Interviewer: The target is a DUF3489 domain-containing protein from Hyphomicrobiales: MRSVESKAERVAAAKTPVKVDEPRAERVTKQERVLTLLSRTDGASIEEMMQATDWQQHSVRGFLAGTVKRKLGFLLTSLKLDDGVRRYRIETRRAR

The starting nanobody, numbered sequentially rather than by an antibody scheme, is: QVQLQESGGGLVQAGGSLRLSCAASGGSLNLNTMGWFRQAPGKEREFVAASIKSYSFNYYADSVRGRFTISRDNAKNTVYLEMNSLKPEDTAVYYCAARDTESGSLFDEEKYDFWGQGTQVTVSS

This is the structural model for those sequences.
């Protein structure tokens, strides 16, 4: 069973061996939601990714840089639409 | 060592469906990334789809998105490719590929450690 997302209270309770450690499962679900949004033709804005995960902006941006681009090797592109909102999308071309 | 065995290829009419299977055996099996590549006559092998277990995430080449579905059965160490609305341009040898890690580009053949022998899919018009 894997570690939970850290907060002071969660760390203080970490002694409990866990049938109820679903924070890793929840984290995987939230990560999958972001990856799915990024796979859409229209991609997703930072705000949409925050809403899908309940993450703060710095956590979304950290996931894009650390996991999506660096770990998984996806090329992300972005485009600013007419409404001024920037959308991010996984590019299907090979990232090197 | 790990071996991948594809099955389910064959001849099908345009618009038809096929389901490919790739069973992994041997070794210590923790295949986090499993996927499919294909090679048409006279062309380079190209990425089709992959499944990353750690993220419960599947990704598809644009040419097959909406028509093909990758899935896996972790209890059987098997990955599937359901191919619907098949077109003559889908004709190719389809290869299963796998690696232990989620890390690395899905599109780079050299990032996959294990490969099947391939199964022929032929779509007639």
């Amino acid at each position: 069973m894997r570690s939970v997302e850290s907060k002071a209270e969660r760390v203080a309770a970490a002694k409990t061996p866990v049938k109820v450690d679903e924070p890793r499962a929840e984290r995987v679900t939230k990560q999958e939601r972001v990856l799915t949004l990024l796979s859409r033709t229209d991609g997703a804005s930072i705000e949409e990714m925050m809403q899908a995960t309940d993450w703060q902006q710095h956590s979304v941006r950290g996931f894009l840089a650390g996991t999506v681009k660096r770990k998984l090797g996806f090329l992300l592109t972005s485009l600013k639409l007419d409404d001024g909102v920037r959308r991010y999308r996984i590019e299907t071309r090979r990232a090197r | 060592q790990v071996q991948l065995q594809e099955s389910g290829g064959g001849l099908v009419q345009a618009g038809g469906s096929l389901r490919l299977s790739c069973a992994a055996s041997g070794g210590s099996l923790n295949l986090n990334t499993m996927g499919w590549f294909r090679q048409a006559p006279g062309k380079e092998r190209e990425f089709v789809a992959a499944s990353i277990k750690s993220y419960s995430f599947n990704y598809y080449a644009d040419s097959v998105r909406g028509r093909f579905t990758i899935s896996r059965d972790n209890a059987k160490n098997t990955v599937y490719l359901e191919m619907n609305s098949l077109k003559p341009e889908d004709t190719a040898v389809y290869y299963c590929a796998a690696r232990d890690t989620e890390s690395g580009s899905l599109f780079d053949e050299e990032k996959y450690d294990f490969w099947g022998q391939g199964t022929q899919v032929t779509v007639s018009s």

Designer: Every structure and binding outcome here comes from computation, not measurement.

Interviewer: Would S103I/D108S in the binder's CDR3 help or hurt the interaction?

Designer: Hurt, the prediction says. I103 rests against target K71, which serine only grazes, and binder Y55 gains a hydrogen bond to that lysine. But S108 gives up the aspartate's salt bridge to target R94, a loss that may outweigh those gains.

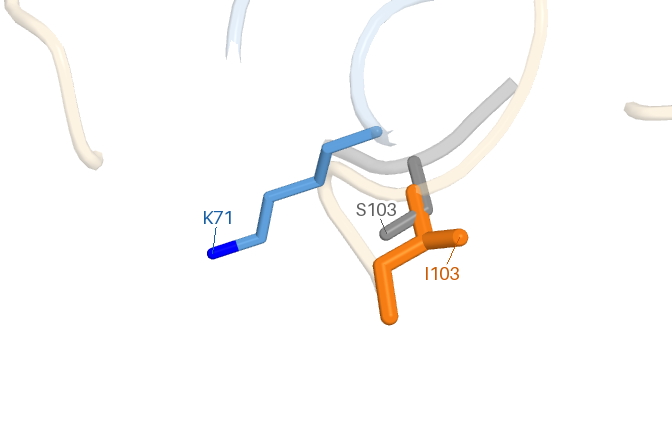
S103I is shown with target K71, with the old side chain gray, the new one orange and the target blue. Dashes in these pictures mark polar contacts in a single prediction; the discussion ignores those that don't recur across predictions.

Interviewer: True or false: Y55F/F107Y strengthens binding.

Designer: False; predicted binding gets much weaker. In CDR2, F55 keeps target L35, T67 and L72 but loses Q31. In CDR3, Y107 keeps target T92 and R93 but loses F74 and R94. One ring sheds a hydroxyl and the other acquires one, and either could be responsible.

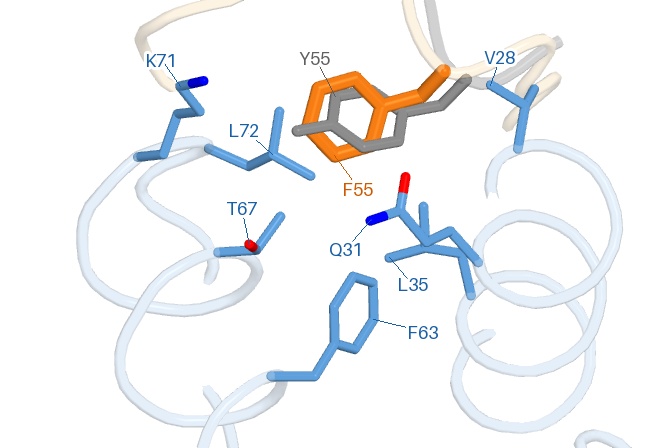
Y55F is shown among target Q31, L35, T67 and L72.

Interviewer: Does Y59S/G104F make this a weaker binder?

Designer: Yes, far weaker in the prediction, with no reliable placement on the target. In the incumbent, the best design so far, Y59 lies against target S39, F74 and I90, while G104 forms a backbone-to-backbone hydrogen bond with target K71. Removing the first residue's ring or crowding the glycine site could each disrupt that fit.

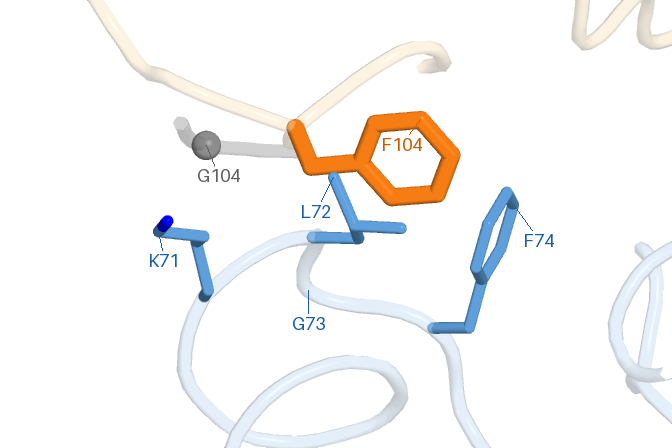
G104F is overlaid on the incumbent's pose beside target K71, L72, G73 and F74.

Interviewer: Is E102D/S103R deleterious to binding?

Designer: No, it is predicted to be advantageous, and it becomes the incumbent. The shorter D102 keeps the salt bridge to target K71 while giving up glutamate's packing against K71 and L72. R103 now lies along that lysine, plausibly using its hydrocarbon stem, and binder Y55 gains a hydrogen bond to it. Neither replacement can take the credit alone.

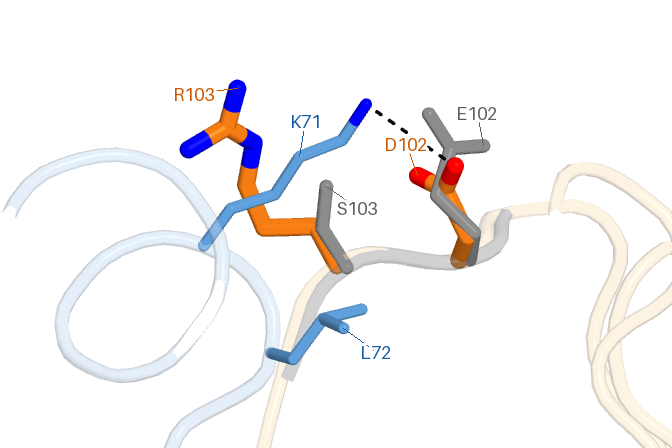
E102D/S103R is shown beside target K71 and L72.

Interviewer: Is it true, as my colleague thinks, that L106V/F107V binds more poorly than the new incumbent?

Designer: No, it is expected to bind more strongly, and both replacements carry forward. Both positions lose contact with target F74, and V107 retains only target T92, while binder F57 gains target I90. Smaller CDR3 side chains may let CDR2 settle better, though the contacts alone do not explain the improvement.

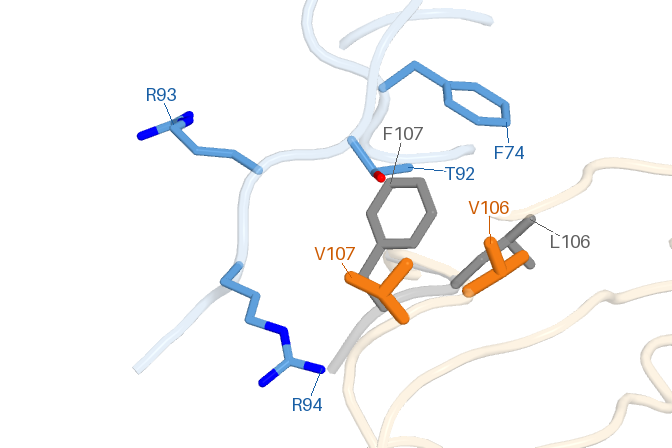
L106V/F107V is shown with target F74, T92, R93 and R94.

Interviewer: Is D102Q/G104D predicted to be the better binder here?

Designer: No, predicted far worse, and its bound arrangement is uncertain. The incumbent holds target K71 through D102's salt bridge and G104's backbone hydrogen bond. Neutral glutamine cannot form that bridge, and aspartate adds a side chain where there may be no room. Moving the negative charge along the loop apparently offers no substitute.

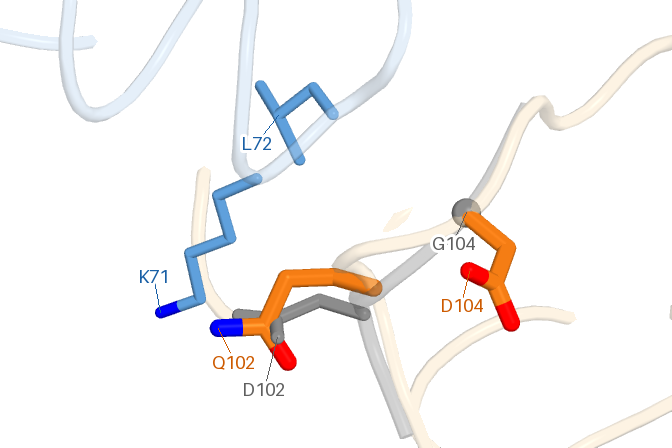
D102Q/G104D is overlaid on the incumbent's pose near target K71 and L72.

Interviewer: Would Y55N/G104Q help or hurt?

Designer: Hurt badly, by prediction, and no convincing complex emerges. Binder Y55 normally spans target Q31, L35, T67 and L72 and hydrogen-bonds to K71. Asparagine is probably too small and polar to cover that helical surface, while glutamine may disturb the glycine's backbone bond to target K71. This step cannot separate the two.

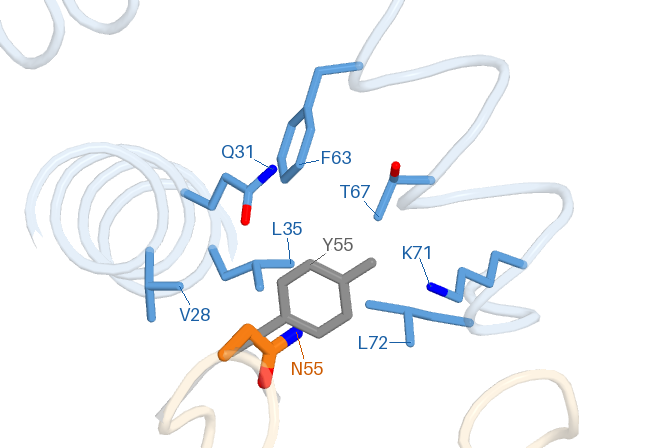
Y55N is overlaid on the incumbent's pose among target Q31, L35, T67, K71 and L72.

Interviewer: True or false: S105K strengthens binding.

Designer: False; modelled binding gets much weaker. The serine only brushes target L72 and G73, whereas lysine presses against G73. Binder Y59 and D62 gain hydrogen bonds to the target's E91 backbone and T92, respectively, but binder F57 loses target I90 and binder V107 loses target T92. The longer side chain seems to rearrange the interface unfavorably.

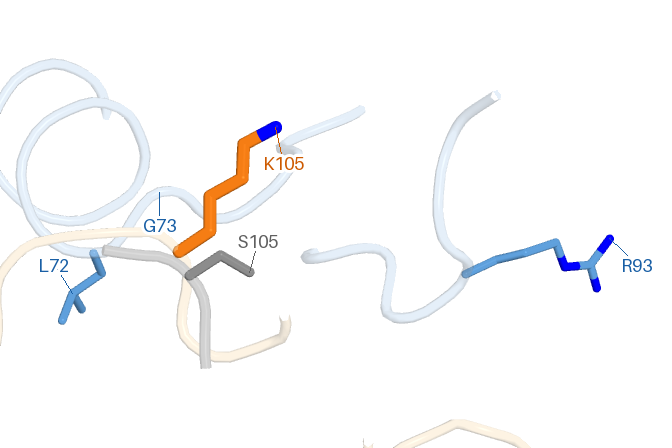
S105K is shown with target L72, G73 and R93.

Interviewer: I wonder whether F57W/E110Y makes the binder weaker.

Designer: Yes, much weaker as computed. Binder F57 fits among target L35, S39, F74 and I90. Tryptophan keeps L35 and F74 and reaches E32, but loses S39 and I90 as the binder shifts. Y110 makes no lasting contact, where glutamate only skims target R96. I suspect the larger ring at 57, although it is not isolated here.

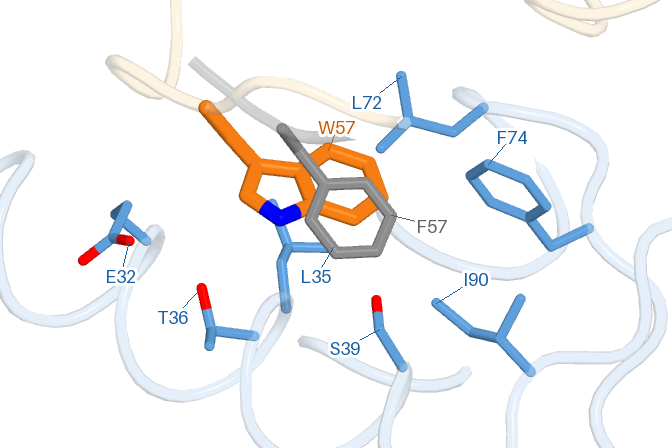
F57W is shown among target E32, L35, S39, F74 and I90.

Interviewer: Is S54R deleterious?

Designer: Yes, strongly deleterious in the prediction. Binder S54 hardly meets target V28, but arginine brings a positive charge close to target K71. Repulsion is a reasonable inference, particularly beside a lysine that so much of the binder engages.

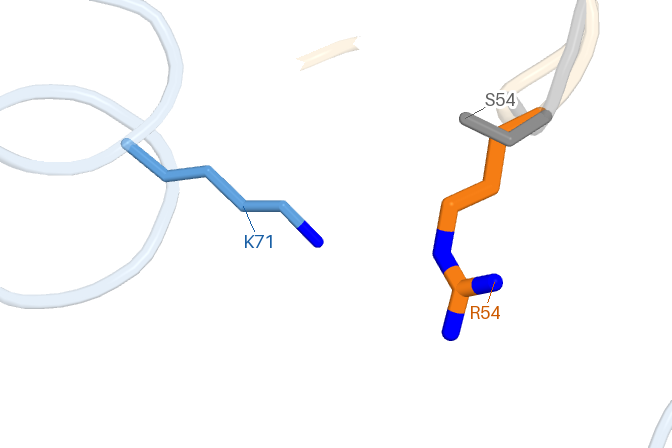
S54R is shown near target K71, with the old binder overlaid on the new pose.

Interviewer: My colleague thinks R103W/G104W binds more poorly than the incumbent. Is that so?

Designer: Yes, it is predicted to bind far more poorly, without a trustworthy bound position. The incumbent's R103 leans on target K71 while G104 bonds to its backbone. Adjacent tryptophans may be too bulky for such a close approach.

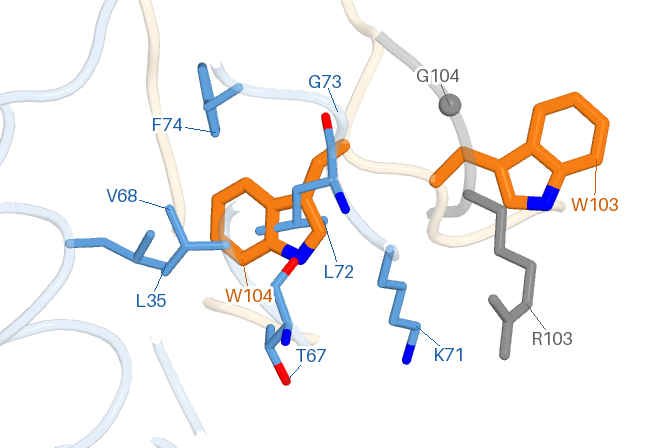
R103W/G104W is overlaid on the incumbent's pose near target T67, K71, L72, G73 and F74.

Interviewer: Is S54V/D102F predicted to be better?

Designer: No, predicted much worse. V54, like serine, only grazes target V28. F102 still touches target K71 but cannot supply the salt bridge. Binder Y55 also loses its hydrogen bond to that lysine, and binder F57 loses target I90. The missing charge seems the likelier cause, suggesting that packing alone is insufficient here.

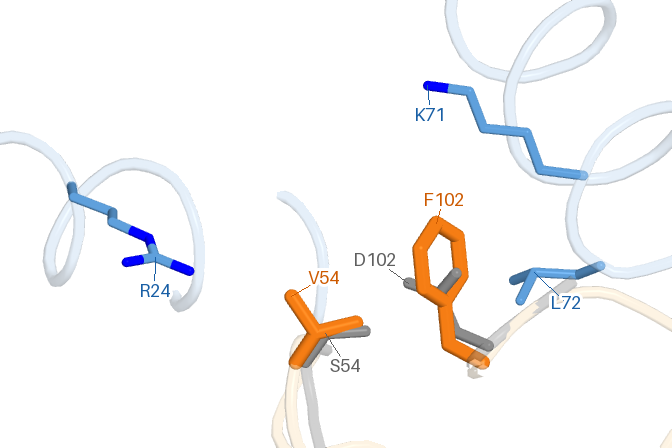
S54V/D102F is shown with target R24, K71 and L72.

Interviewer: Would V107A help or hurt?

Designer: Help, according to the prediction, so it joins the incumbent. Alanine still touches target T92. Binder Y59 gains contact with target S39 and a hydrogen bond to the I90 backbone, while binder D102 loses packing against target K71 but keeps the salt bridge. This replacement stands alone, so the benefit is its own, perhaps because less bulk lets Y59 settle against the target's strand.

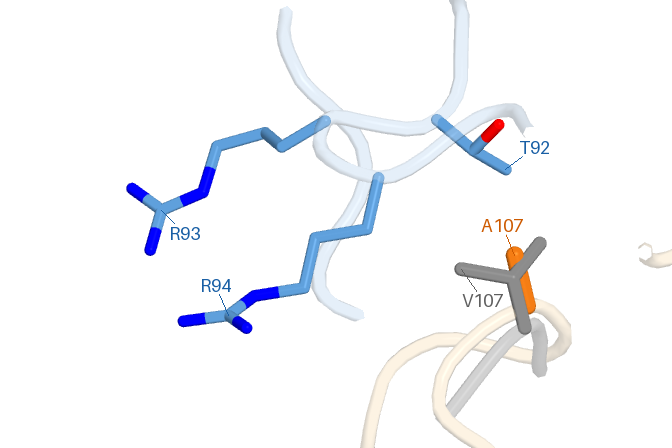
V107A is shown beside target T92, R93 and R94.

Interviewer: True or false: F57Y/D102E strengthens binding.

Designer: False; computed binding is far weaker. Y57 hydrogen-bonds to target S39, and E102 keeps the salt bridge while adding packing against target K71 and L72. However, the binder shifts, and its Y59 loses both target S39 and the bond to the I90 backbone. The local gains apparently come at the expense of the overall fit.

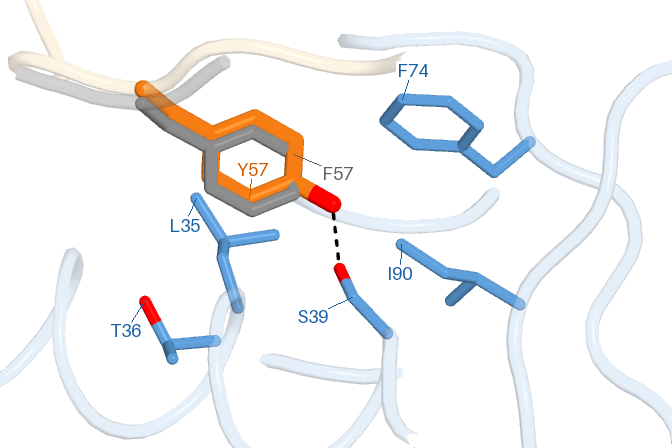
F57Y is shown among target L35, T36, S39, F74 and I90.

Interviewer: Can you tell me whether S56K/Y59V weakens the binder?

Designer: Yes, it is predicted to be weaker. K56 rests against target V28 and E32, where serine scarcely reaches E32. But V59 retains only target F74, losing S39, I90, T92 and the backbone hydrogen bond, and binder A107 loses target T92 too. Valine probably lacks the reach that this site needs.

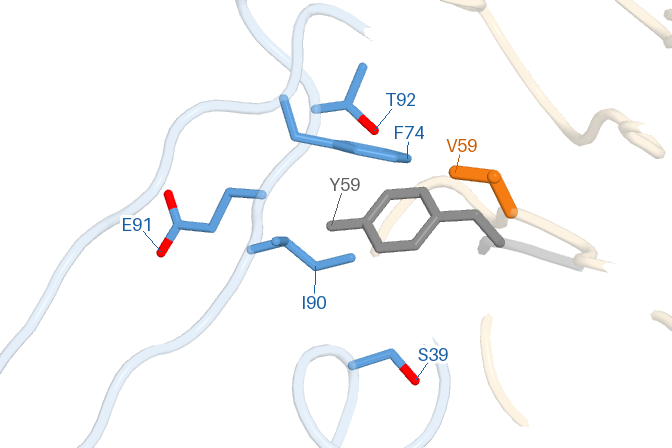
Y59V is shown with target S39, F74, I90 and T92.

Interviewer: Is S54N/Y59P deleterious?

Designer: Yes, severely so in the prediction, leaving no dependable bound structure to inspect. Proline has neither the aromatic ring nor the hydrogen-bond donors of binder Y59, which engages target S39, F74, I90 and T92. That is a plausible cause, but replacing binder S54, near target V28, may contribute.

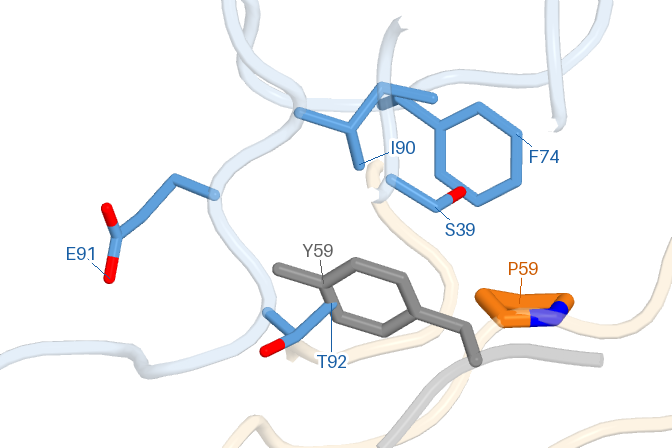
Y59P is overlaid on the incumbent's pose near target S39, F74, I90 and T92.

Interviewer: Does S105I bind more poorly than the incumbent, as my colleague suspects?

Designer: Yes, far more poorly as modelled. Serine lightly touches target L72, G73 and T92, whereas isoleucine presses on G73 and R93. Binder I52 and D102 gain packing against target L72 and K71, respectively. Yet binder F57 and Y59 both lose target S39, and Y59's hydrogen bond moves from the target's I90 backbone to that of T92. Since lysine also does badly here, size seems a better explanation than charge.

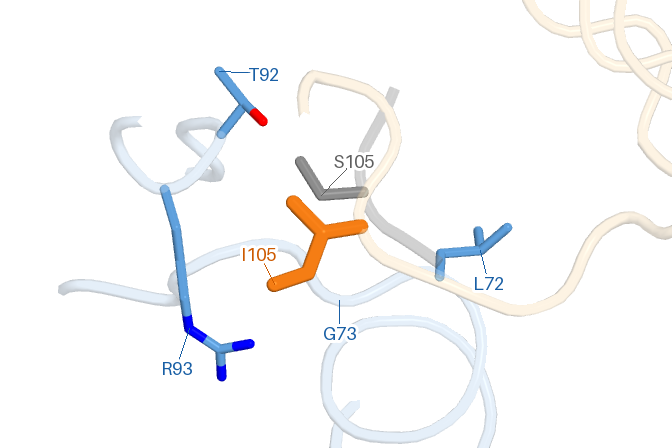
S105I is shown with target L72, G73, T92 and R93.

Interviewer: Which design comes out best overall?

Designer: The one carrying E102D/S103R/L106V/F107A relative to the start. Its predicted binding is far better than the original's, and its interface is modelled with confidence. Its sequence is: QVQLQESGGGLVQAGGSLRLSCAASGGSLNLNTMGWFRQAPGKEREFVAASIKSYSFNYYADSVRGRFTISRDNAKNTVYLEMNSLKPEDTAVYYCAARDTDRGSVADEEKYDFWGQGTQVTVSS

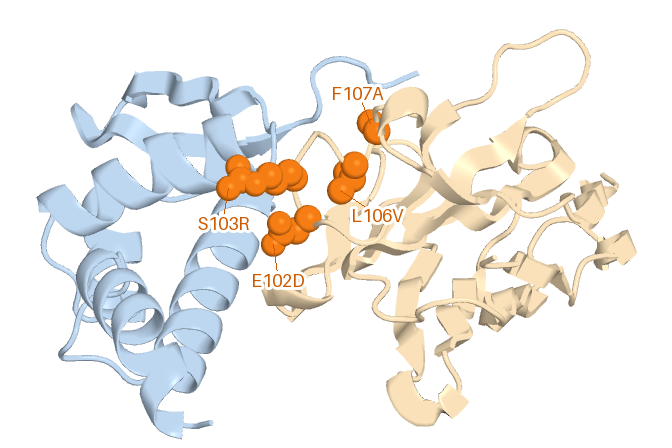
The final complex shows the target in pale blue and the binder in pale orange, with side chains that differ from the start as orange spheres.

Interviewer: What does this target want from a binder?

Designer: The predictions favor CDR2 aromatics across the hydrophobic surface formed by target L35, L72, F74 and I90. That means tyrosine at binder 55, phenylalanine at 57 and tyrosine at 59, with the tyrosines also hydrogen-bonding to target K71 and the I90 backbone. Around target K71, they favor a short acid at binder 102, arginine at 103 and glycine at 104 for backbone pairing. These preferences come from paired replacements, so each is an inference.

Single replacements give firmer evidence for small side chains: serine at binder 54 and 105, and alanine at 107 against target T92. In the framework, binder E46 touches target R96, and binder D62 forms a salt bridge with target R89, which also lies near the like-charged binder R65. No step probes those positions.

The predictions argue against arginine at binder 54, bulk at 104 or 105, losing the charge at 102 and altering the CDR2 rings. They favor keeping those rings seated over adding contacts that displace them.